Mutating a nanobody against an IS30-like helix-turn-helix protein

The starting design is a 115-residue nanobody: QVQLQESGGGLVQAGGSLRLSCAVSGITFSDADFYWYRQAPGKQRELVAIIFDNLRLEYADSAKGRFTISRDNTKNTVYLQMDNLKPEDTAVYYCNAELDLVEYWGQGTQVTVSS

Its target is a transposase IS30-like HTH domain-containing protein from Bacillota: MRRYKYITFQDRRTLAAAYERGERAADIAERLGVTVATVYRELKRGESTDGSGNVILDRNQRPAYSPVIAQQTVQASFKRRGRTTAESNAGA

Structure prediction before any mutation:
């Protein structure tokens, strides 16, 4: 079952470019046609850490965002959800 | 079965405080992200605050400096401390959880702030 709108990889690339320019999460949400909560979730999914576990920051002093890492995080969640939600799926 | 049950709403004078609680069961609490939303009559539901499983926080502009979201993994409970309440904070407040791309919603608790 789909939500209103879900993030495509192209949406992640668009988000990454806007975020690197310093745009606020609310403005990015408007650009993508999603909620601000969706943008904050996406930003968290795309965070990375250095070898010591510290969050890597971008040039704007915000946690850096990687579209590739975000996609991998979501794909891992789909895998877990597929195993867990098979019983609760609307088509069960 | 996942359940989110809000409590702590009520009537309070402007300038007062309330603490909302959201008791959570049926999911792995420590892995979930939690949200508070609110909806005033005739308005769209809006985000108030987020607390992620890694404890990073986000607040809507209207909540910054006045509201504090927190979580207690030992009690499986999410909190929203609301201070310096204003009449425009009057709304139904909803607890929301997200785990593995699935969202779960509470039934809401009414907060009414009188002048």
């Amino acid at each position: 079952m789909r939500r209103y709108k879900y993030i495509t990889f192209q949406d992640r690339r668009t988000l990454a470019a806007a975020y690197e320019r310093g745009e606020r999460a609310a403005d990015i949400a408007e650009r993508l046609g999603v909620t601000v909560a969706t943008v904050y979730r996406e930003l968290k999914r795309g965070e990375s850490t250095d070898g010591s576990g510290n969050v890597i920051l971008d040039r704007n002093q915000r946690p850096a965002y990687s579209p590739v890492i975000a996609q991998q995080t979501v794909q891992a969640s789909f895998k877990r959800r597929g195993r867990t939600t098979a019983e609760s799926n609307a088509g069960a | 079965q996942v359940q989110l049950q809000e409590s702590g709403g009520g009537l309070v004078q402007a300038g007062g405080s309330l603490r909302l609680s959201c008791a959570v069961s049926g999911i792995t609490f420590s892995d979930a992200d939690f949200y508070w939303y609110r909806q005033a009559p005739g308005k769209q539901r809006e985000l108030v605050a987020i607390i992620f499983d890694n404890l990073r926080l986000e607040y809507a502009d209207s909540a910054k400096g006045r509201f504090t979201i927190s979580r207690d993994n030992t009690k499986n409970t999410v909190y929203l401390q609301m201070d310096n309440l204003k009449p425009e904070d009057t709304a139904v407040y909803y607890c929301n959880a997200e785990l593995d791309l699935v969202e779960y919603w509470g039934q809401g608790t009414q907060v009414t702030v009188s002048s």

Numbering is sequential along each chain, with no antibody scheme. Binder Y35, L47, I50, F52, E58 and E98 rest against a target helix bearing V36, A37, Y40, R41 and K44, while CDR3 reaches a helical stretch around target S77 to R81. All structures and binding outcomes here are predictions from a modeled interface, not measurements. Each mutant is made from the baseline, the best design so far.

Binder Y35 packs against and hydrogen-bonds to target R41, and binder E58 touches target Y40. Does Y35F+E58D show enhanced predicted affinity? No, diminished. Both new residues keep their partners, but the hydrogen bond goes and binder F52 loses contact with R41. Either mutation could be responsible.

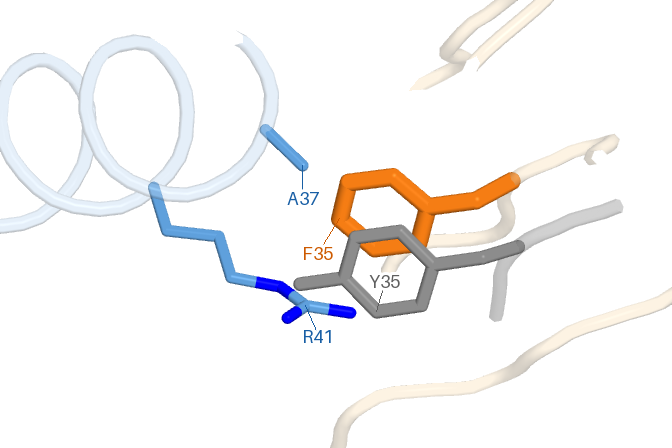
Y35F near target A37 and R41, with the old side chain gray, the new one orange and target residues blue. Dashes in these pictures mark polar contacts in a single prediction; a bond that most other predictions lack is treated as absent in the text.

Binder E103 only grazes target R41. Would E103W be a gain or a loss? A predicted loss. Tryptophan does lie against R41, but that probably fails to repay removing a negative charge beside arginine.

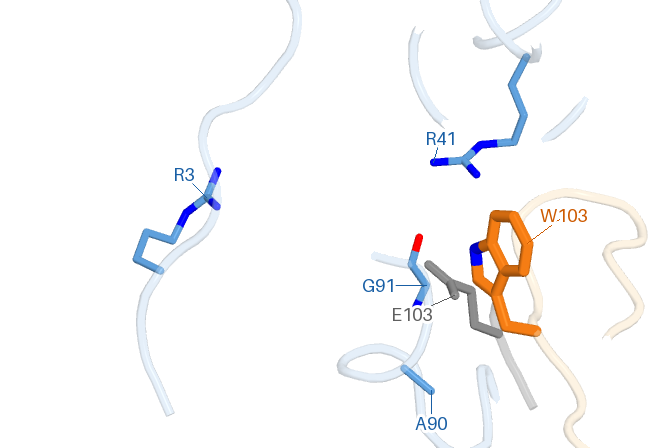
E103W with target R3, R41, A90 and G91.

If the baseline acquires Y35F alone, giving up the hydroxyl that bonds to target R41, which way does predicted binding move? Upward, making this the new baseline. The ring stays against R41, binder N96 now hydrogen-bonds to that arginine, and binder L47 reaches target Y40. The hydroxyl seems dispensable, which implicates E58D in the first mutant's loss.

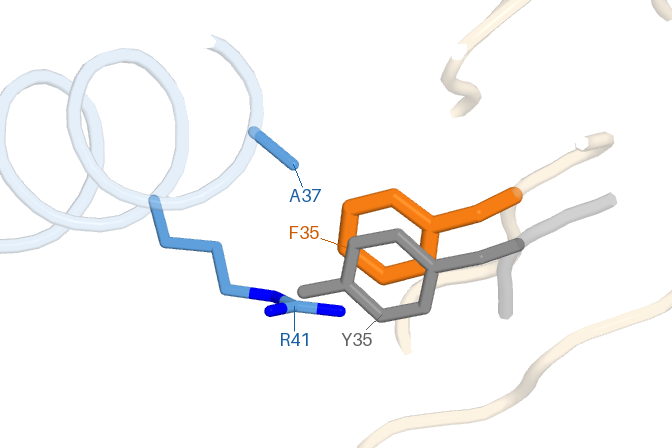
Y35F with target A37 and R41.

Binder L101 in CDR3 leans on target S77 and F78. What does L101Q do to predicted affinity? It reduces it. Glutamine instead hydrogen-bonds to target R45 and touches V74, apparently a poor exchange for nonpolar packing against F78.

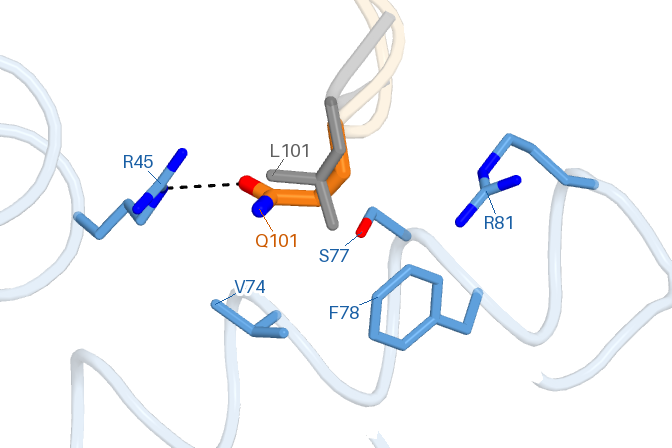
L101Q with target R45, V74, S77 and F78.

Binder D33 and E103 now form salt bridges with target K44 and R41 respectively, while binder L101 still meets S77 and F78. Is D33W+L101Q+E103Q a good or bad idea? Neither, as predicted binding holds steady, and the baseline stays. W33 lies against target R41 and K44, Q101 touches V74 and S77, and Q103 hydrogen-bonds to R41. Since L101Q alone hurts, its companions may be compensating.

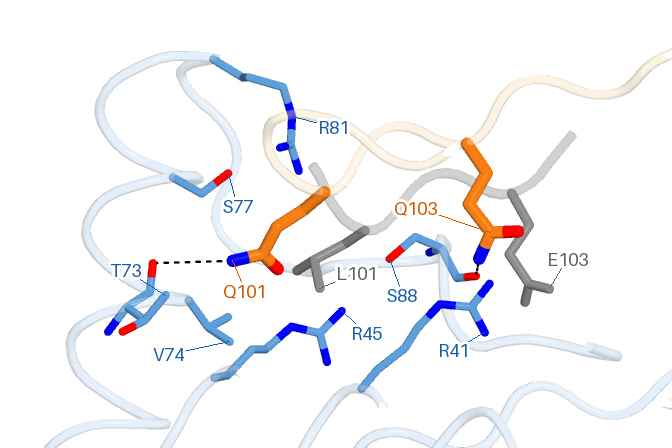
L101Q+E103Q with target R41, R45, V74 and S77.

Binder D33 in CDR1 pairs with target K44, and binder F52 in CDR2 contacts Y40 and K44. Is D33W+F52W predicted to improve on the baseline? Yes, and both mutations are kept. Both tryptophans meet K44, and W52 retains Y40, although binder D53 also loses its bridge to K44. Broad rings may suit lysine's long hydrocarbon stem, but neither mutation can be credited alone.

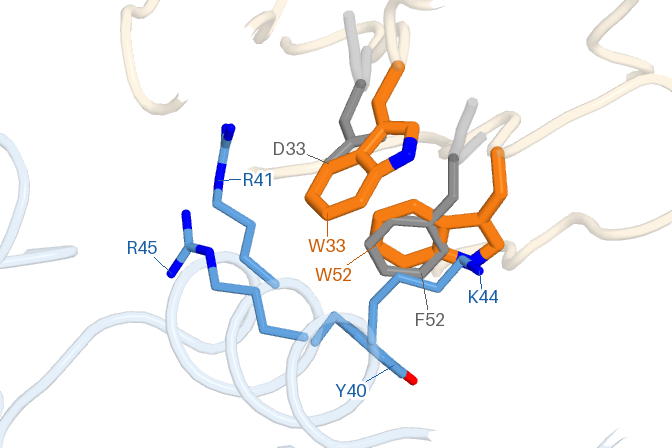
D33W+F52W with target Y40, R41, K44 and R45.

Binder E103 forms a salt bridge with target R41. Does E103Q enhance predicted affinity? No, it is comparable, and the baseline stands. The amide hydrogen-bonds to R41 and touches target N89, perhaps making up for the lost charge.

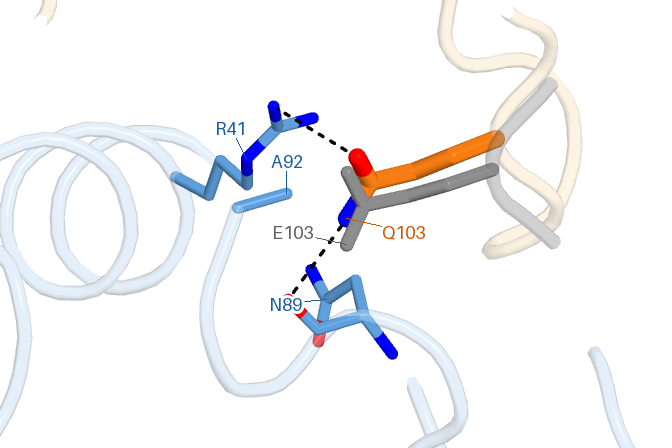
E103Q with target R41, N89 and A92.

Binder E98 in CDR3 bridges to target R41 and R45. Would E98D be a gain or a loss? Neither is predicted, so the baseline is unchanged. The shorter acid keeps both salt bridges, which likely explains the tie.

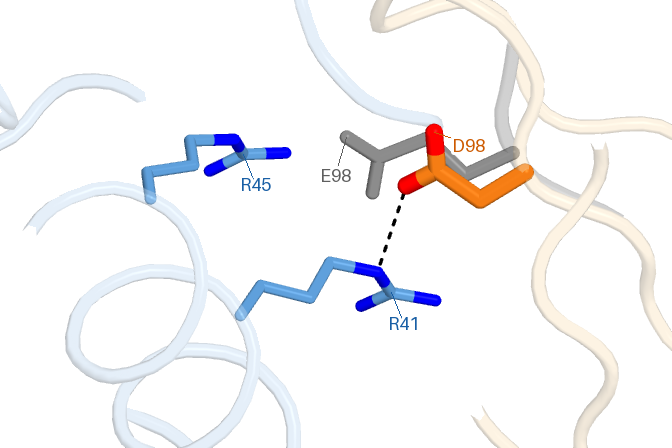
E98D with target R41 and R45.

Binder F35 rests on target R41, and binder W52 on Y40 and K44. With F35Y+W52F, which way would predicted binding move? Sharply downward. The rings keep their partners, but binder Y37 and N96 lose hydrogen bonds to R41, and binder L47 leaves Y40. The added hydroxyl, the smaller ring or both may disturb their neighbors' fit.

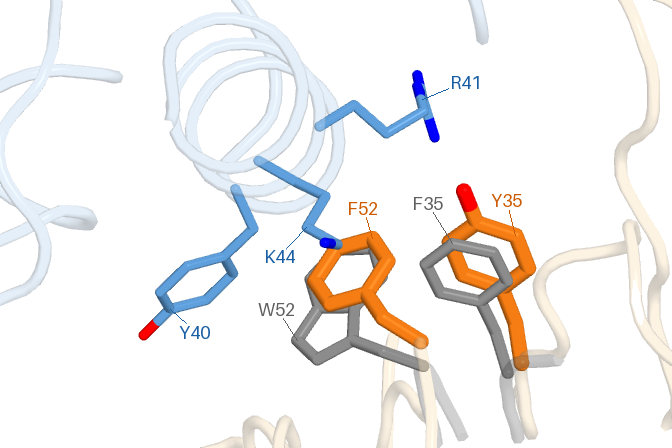
F35Y+W52F with target Y40, R41 and K44.

Binder R56 in CDR2 pairs with target E47 but sits near the like-charged K44. What does R56H do to predicted affinity? It lowers it. Histidine just brushes K44 and forms no bridge to E47, suggesting that the attraction outweighs the repulsion.

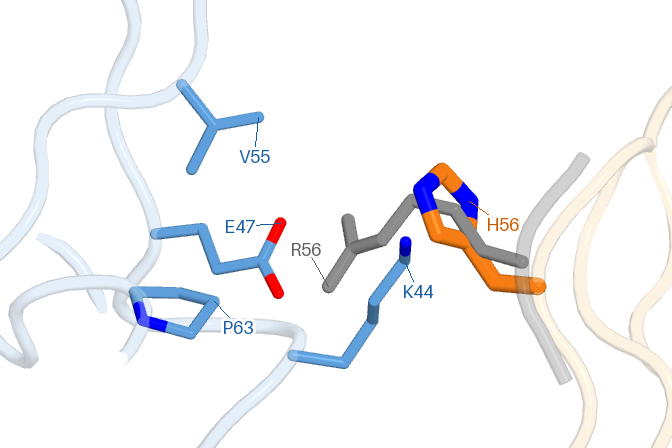
R56H with target K44, E47, V55 and P63.

Binder W33 lies against target K44, and binder E58 against Y40. Is W33A+E58F a good or bad idea? Bad, as predicted binding drops steeply. No reliable pose emerges, so contacts cannot explain why. Losing a large ring or crowding Y40 could each contribute.

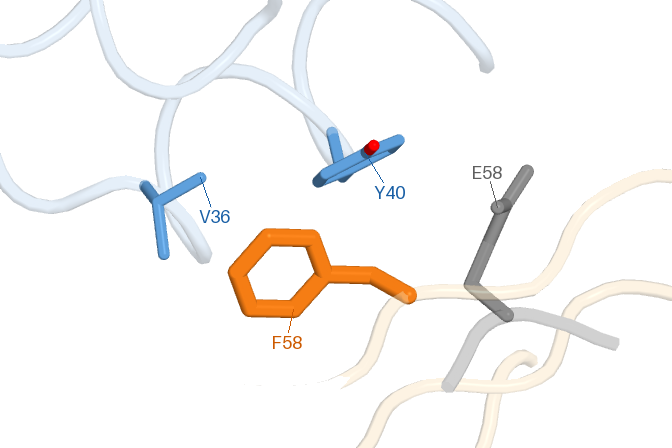
E58F with target V36 and Y40.

Binder F35 contacts target R41. Binder D100 bridges to target R80 and makes backbone hydrogen bonds with S77 and R81, while binder V102 skims R81. Is F35I+D100F+V102Y predicted to be an improvement? No, a large step backward, and the nanobody cannot be placed with confidence. Removing an acid beside two arginines is a plausible cause, though the mutations are not separated.

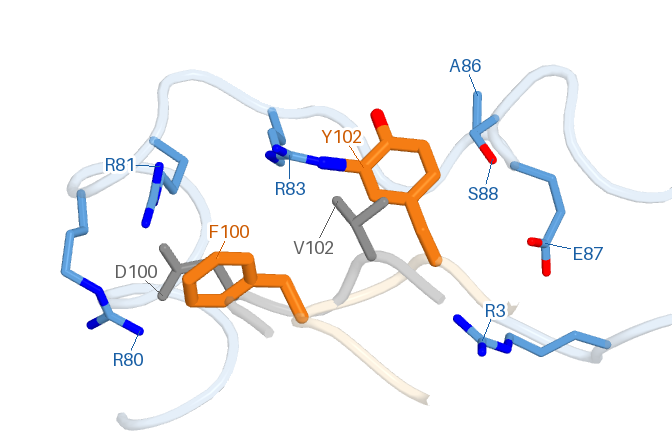
D100F+V102Y with target residues including R80, R81 and R83.

Binder L55 in CDR2 has no stable target contact, while binder E98 bridges to target R41 and R45, and E103 to R41. Does L55G+E98D+E103Q show enhanced predicted affinity? Yes, and all three enter the baseline. D98 keeps both bridges and Q103 hydrogen-bonds to R41. Binder Y37 gains packing and a hydrogen bond at target A92, and binder D53 regains K44. E98D and E103Q are each neutral alone, so the gain may come from glycine letting CDR2 adjust, or from the combination.

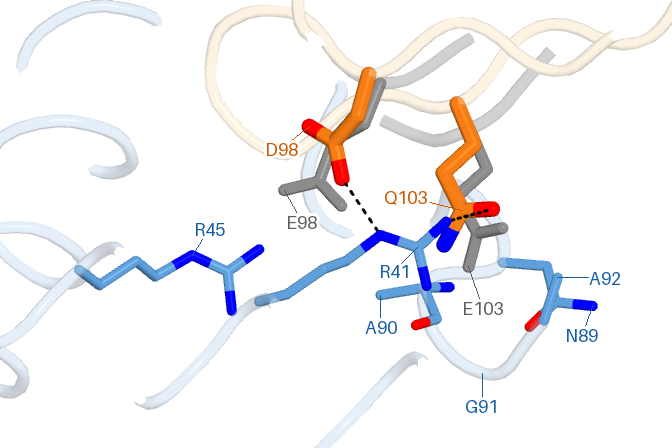
E98D+E103Q with target R41, R45, N89 and A92.

Binder N54 grazes target V55, binder R56 pairs with E47, and binder N96 hydrogen-bonds to R41. Would N54D+R56G+N96T be a gain or a loss? A predicted loss. The pose shifts, and G56 and T96 hold no lasting contact. D54 bridges to target K44 but sits near acidic E47, probably too little return for the polar links lost.

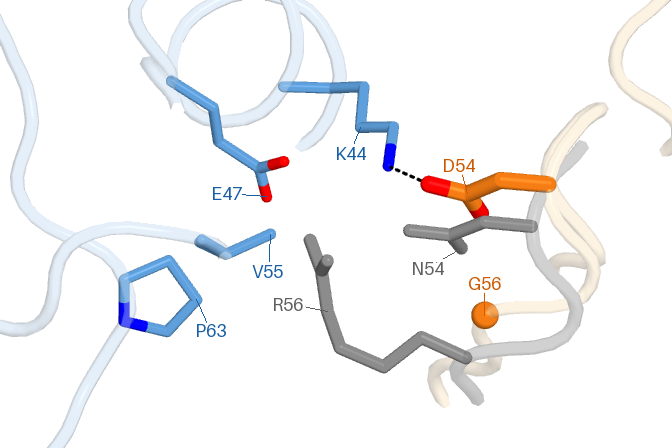
N54D+R56G with target K44, E47, V55 and P63.

Binder D98 pairs with target R41 and R45. If the baseline acquires D98L, where does predicted binding go? Far downward, with no dependable pose. Leucine cannot balance two arginines, and since either acid serves here, charge appears to be what matters.

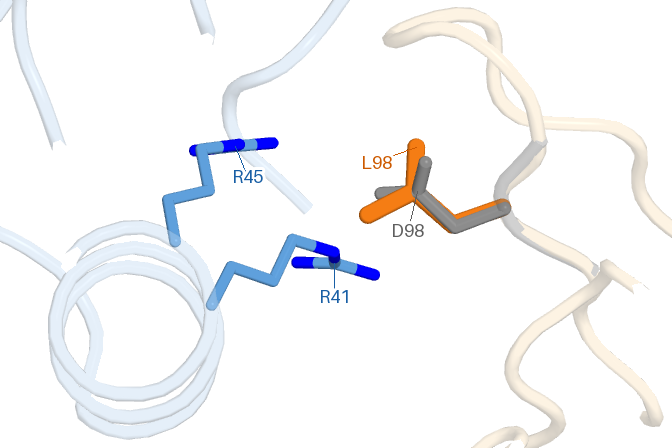
D98L laid onto the baseline's pose, with target R41 and R45.

Binder I50 rests on target Y40, and binder D98 holds those same two arginines. What does I50P+D98N do to predicted affinity? It reduces it greatly, leaving the pose uncertain. Asparagine lacks the charge, and proline may distort the strand entering CDR2, so either could be at fault.

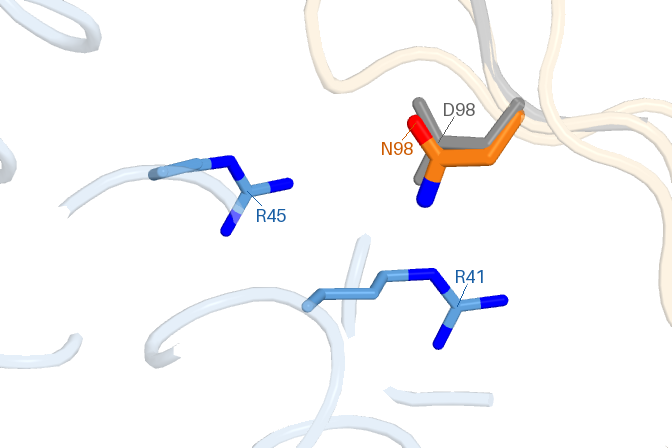
D98N laid onto the baseline's pose, with target R41 and R45.

Binder F35 sits against target R41, and binder R56 bridges to target E47. Is F35Y+R56N a good or bad idea? Bad, with a large predicted drop. Y35 still meets R41, but N56 has no steady partner, binder Y37 leaves target A92, and binder D100 loses a bridge to R81. Earlier mutants suggest that both the hydroxyl and the missing arginine contribute.

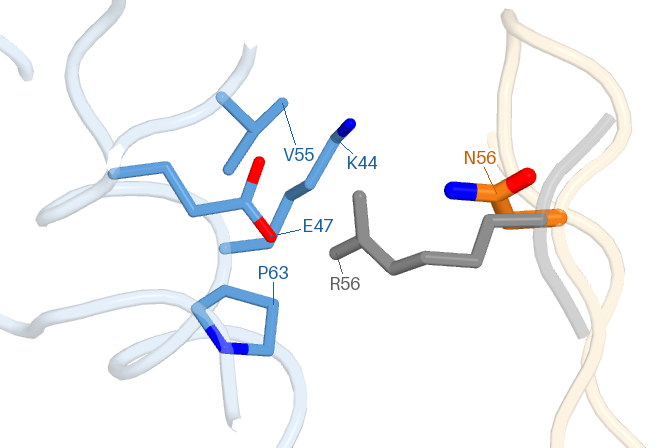
R56N with target K44, E47, V55 and P63.

The best design carries D33W+Y35F+F52W+L55G+E98D+E103Q and is predicted to bind far better than the start, with a confidently modeled interface: QVQLQESGGGLVQAGGSLRLSCAVSGITFSDAWFFWYRQAPGKQRELVAIIWDNGRLEYADSAKGRFTISRDNTKNTVYLQMDNLKPEDTAVYYCNADLDLVQYWGQGTQVTVSS

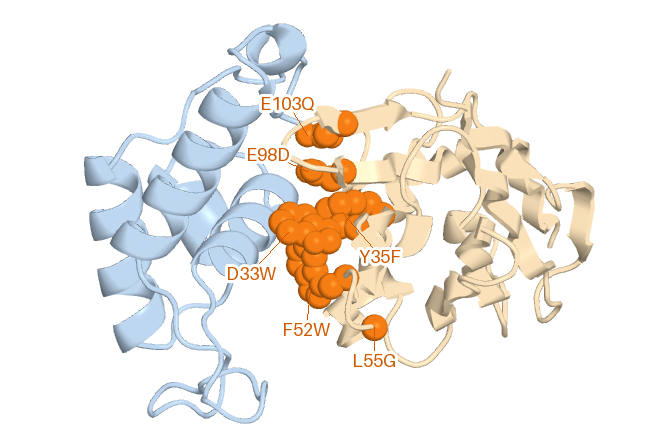
The final complex, with the target pale blue, the binder pale orange and side chains that differ from the start as orange spheres.

Against this largely basic site, the predictions favor aromatic packing combined with well-placed charges. Target R41 is central, surrounded by binder F35, hydrogen-bonding Y37, N96 and Q103, and an acid at 98 that also reaches target R45. Glutamate serves at 103 too. Tryptophans at binder 33 and 52, favored as a pair, cover target K44, while binder L47, I50, W52 and E58 gather around target Y40. The predictions also favor keeping binder R56 opposite target E47, nonpolar L101 against target F78, and probably acidic D100 beside target R80 and R81.

The clearest things to avoid in the binder are leucine in place of the acid at 98, tyrosine at 35, loss of the arginine at 56, glutamine at 101 and tryptophan at 103. Mutations at 50, 58, 96 and 100 also accompany predicted losses, but only in combinations, so their individual costs remain uncertain.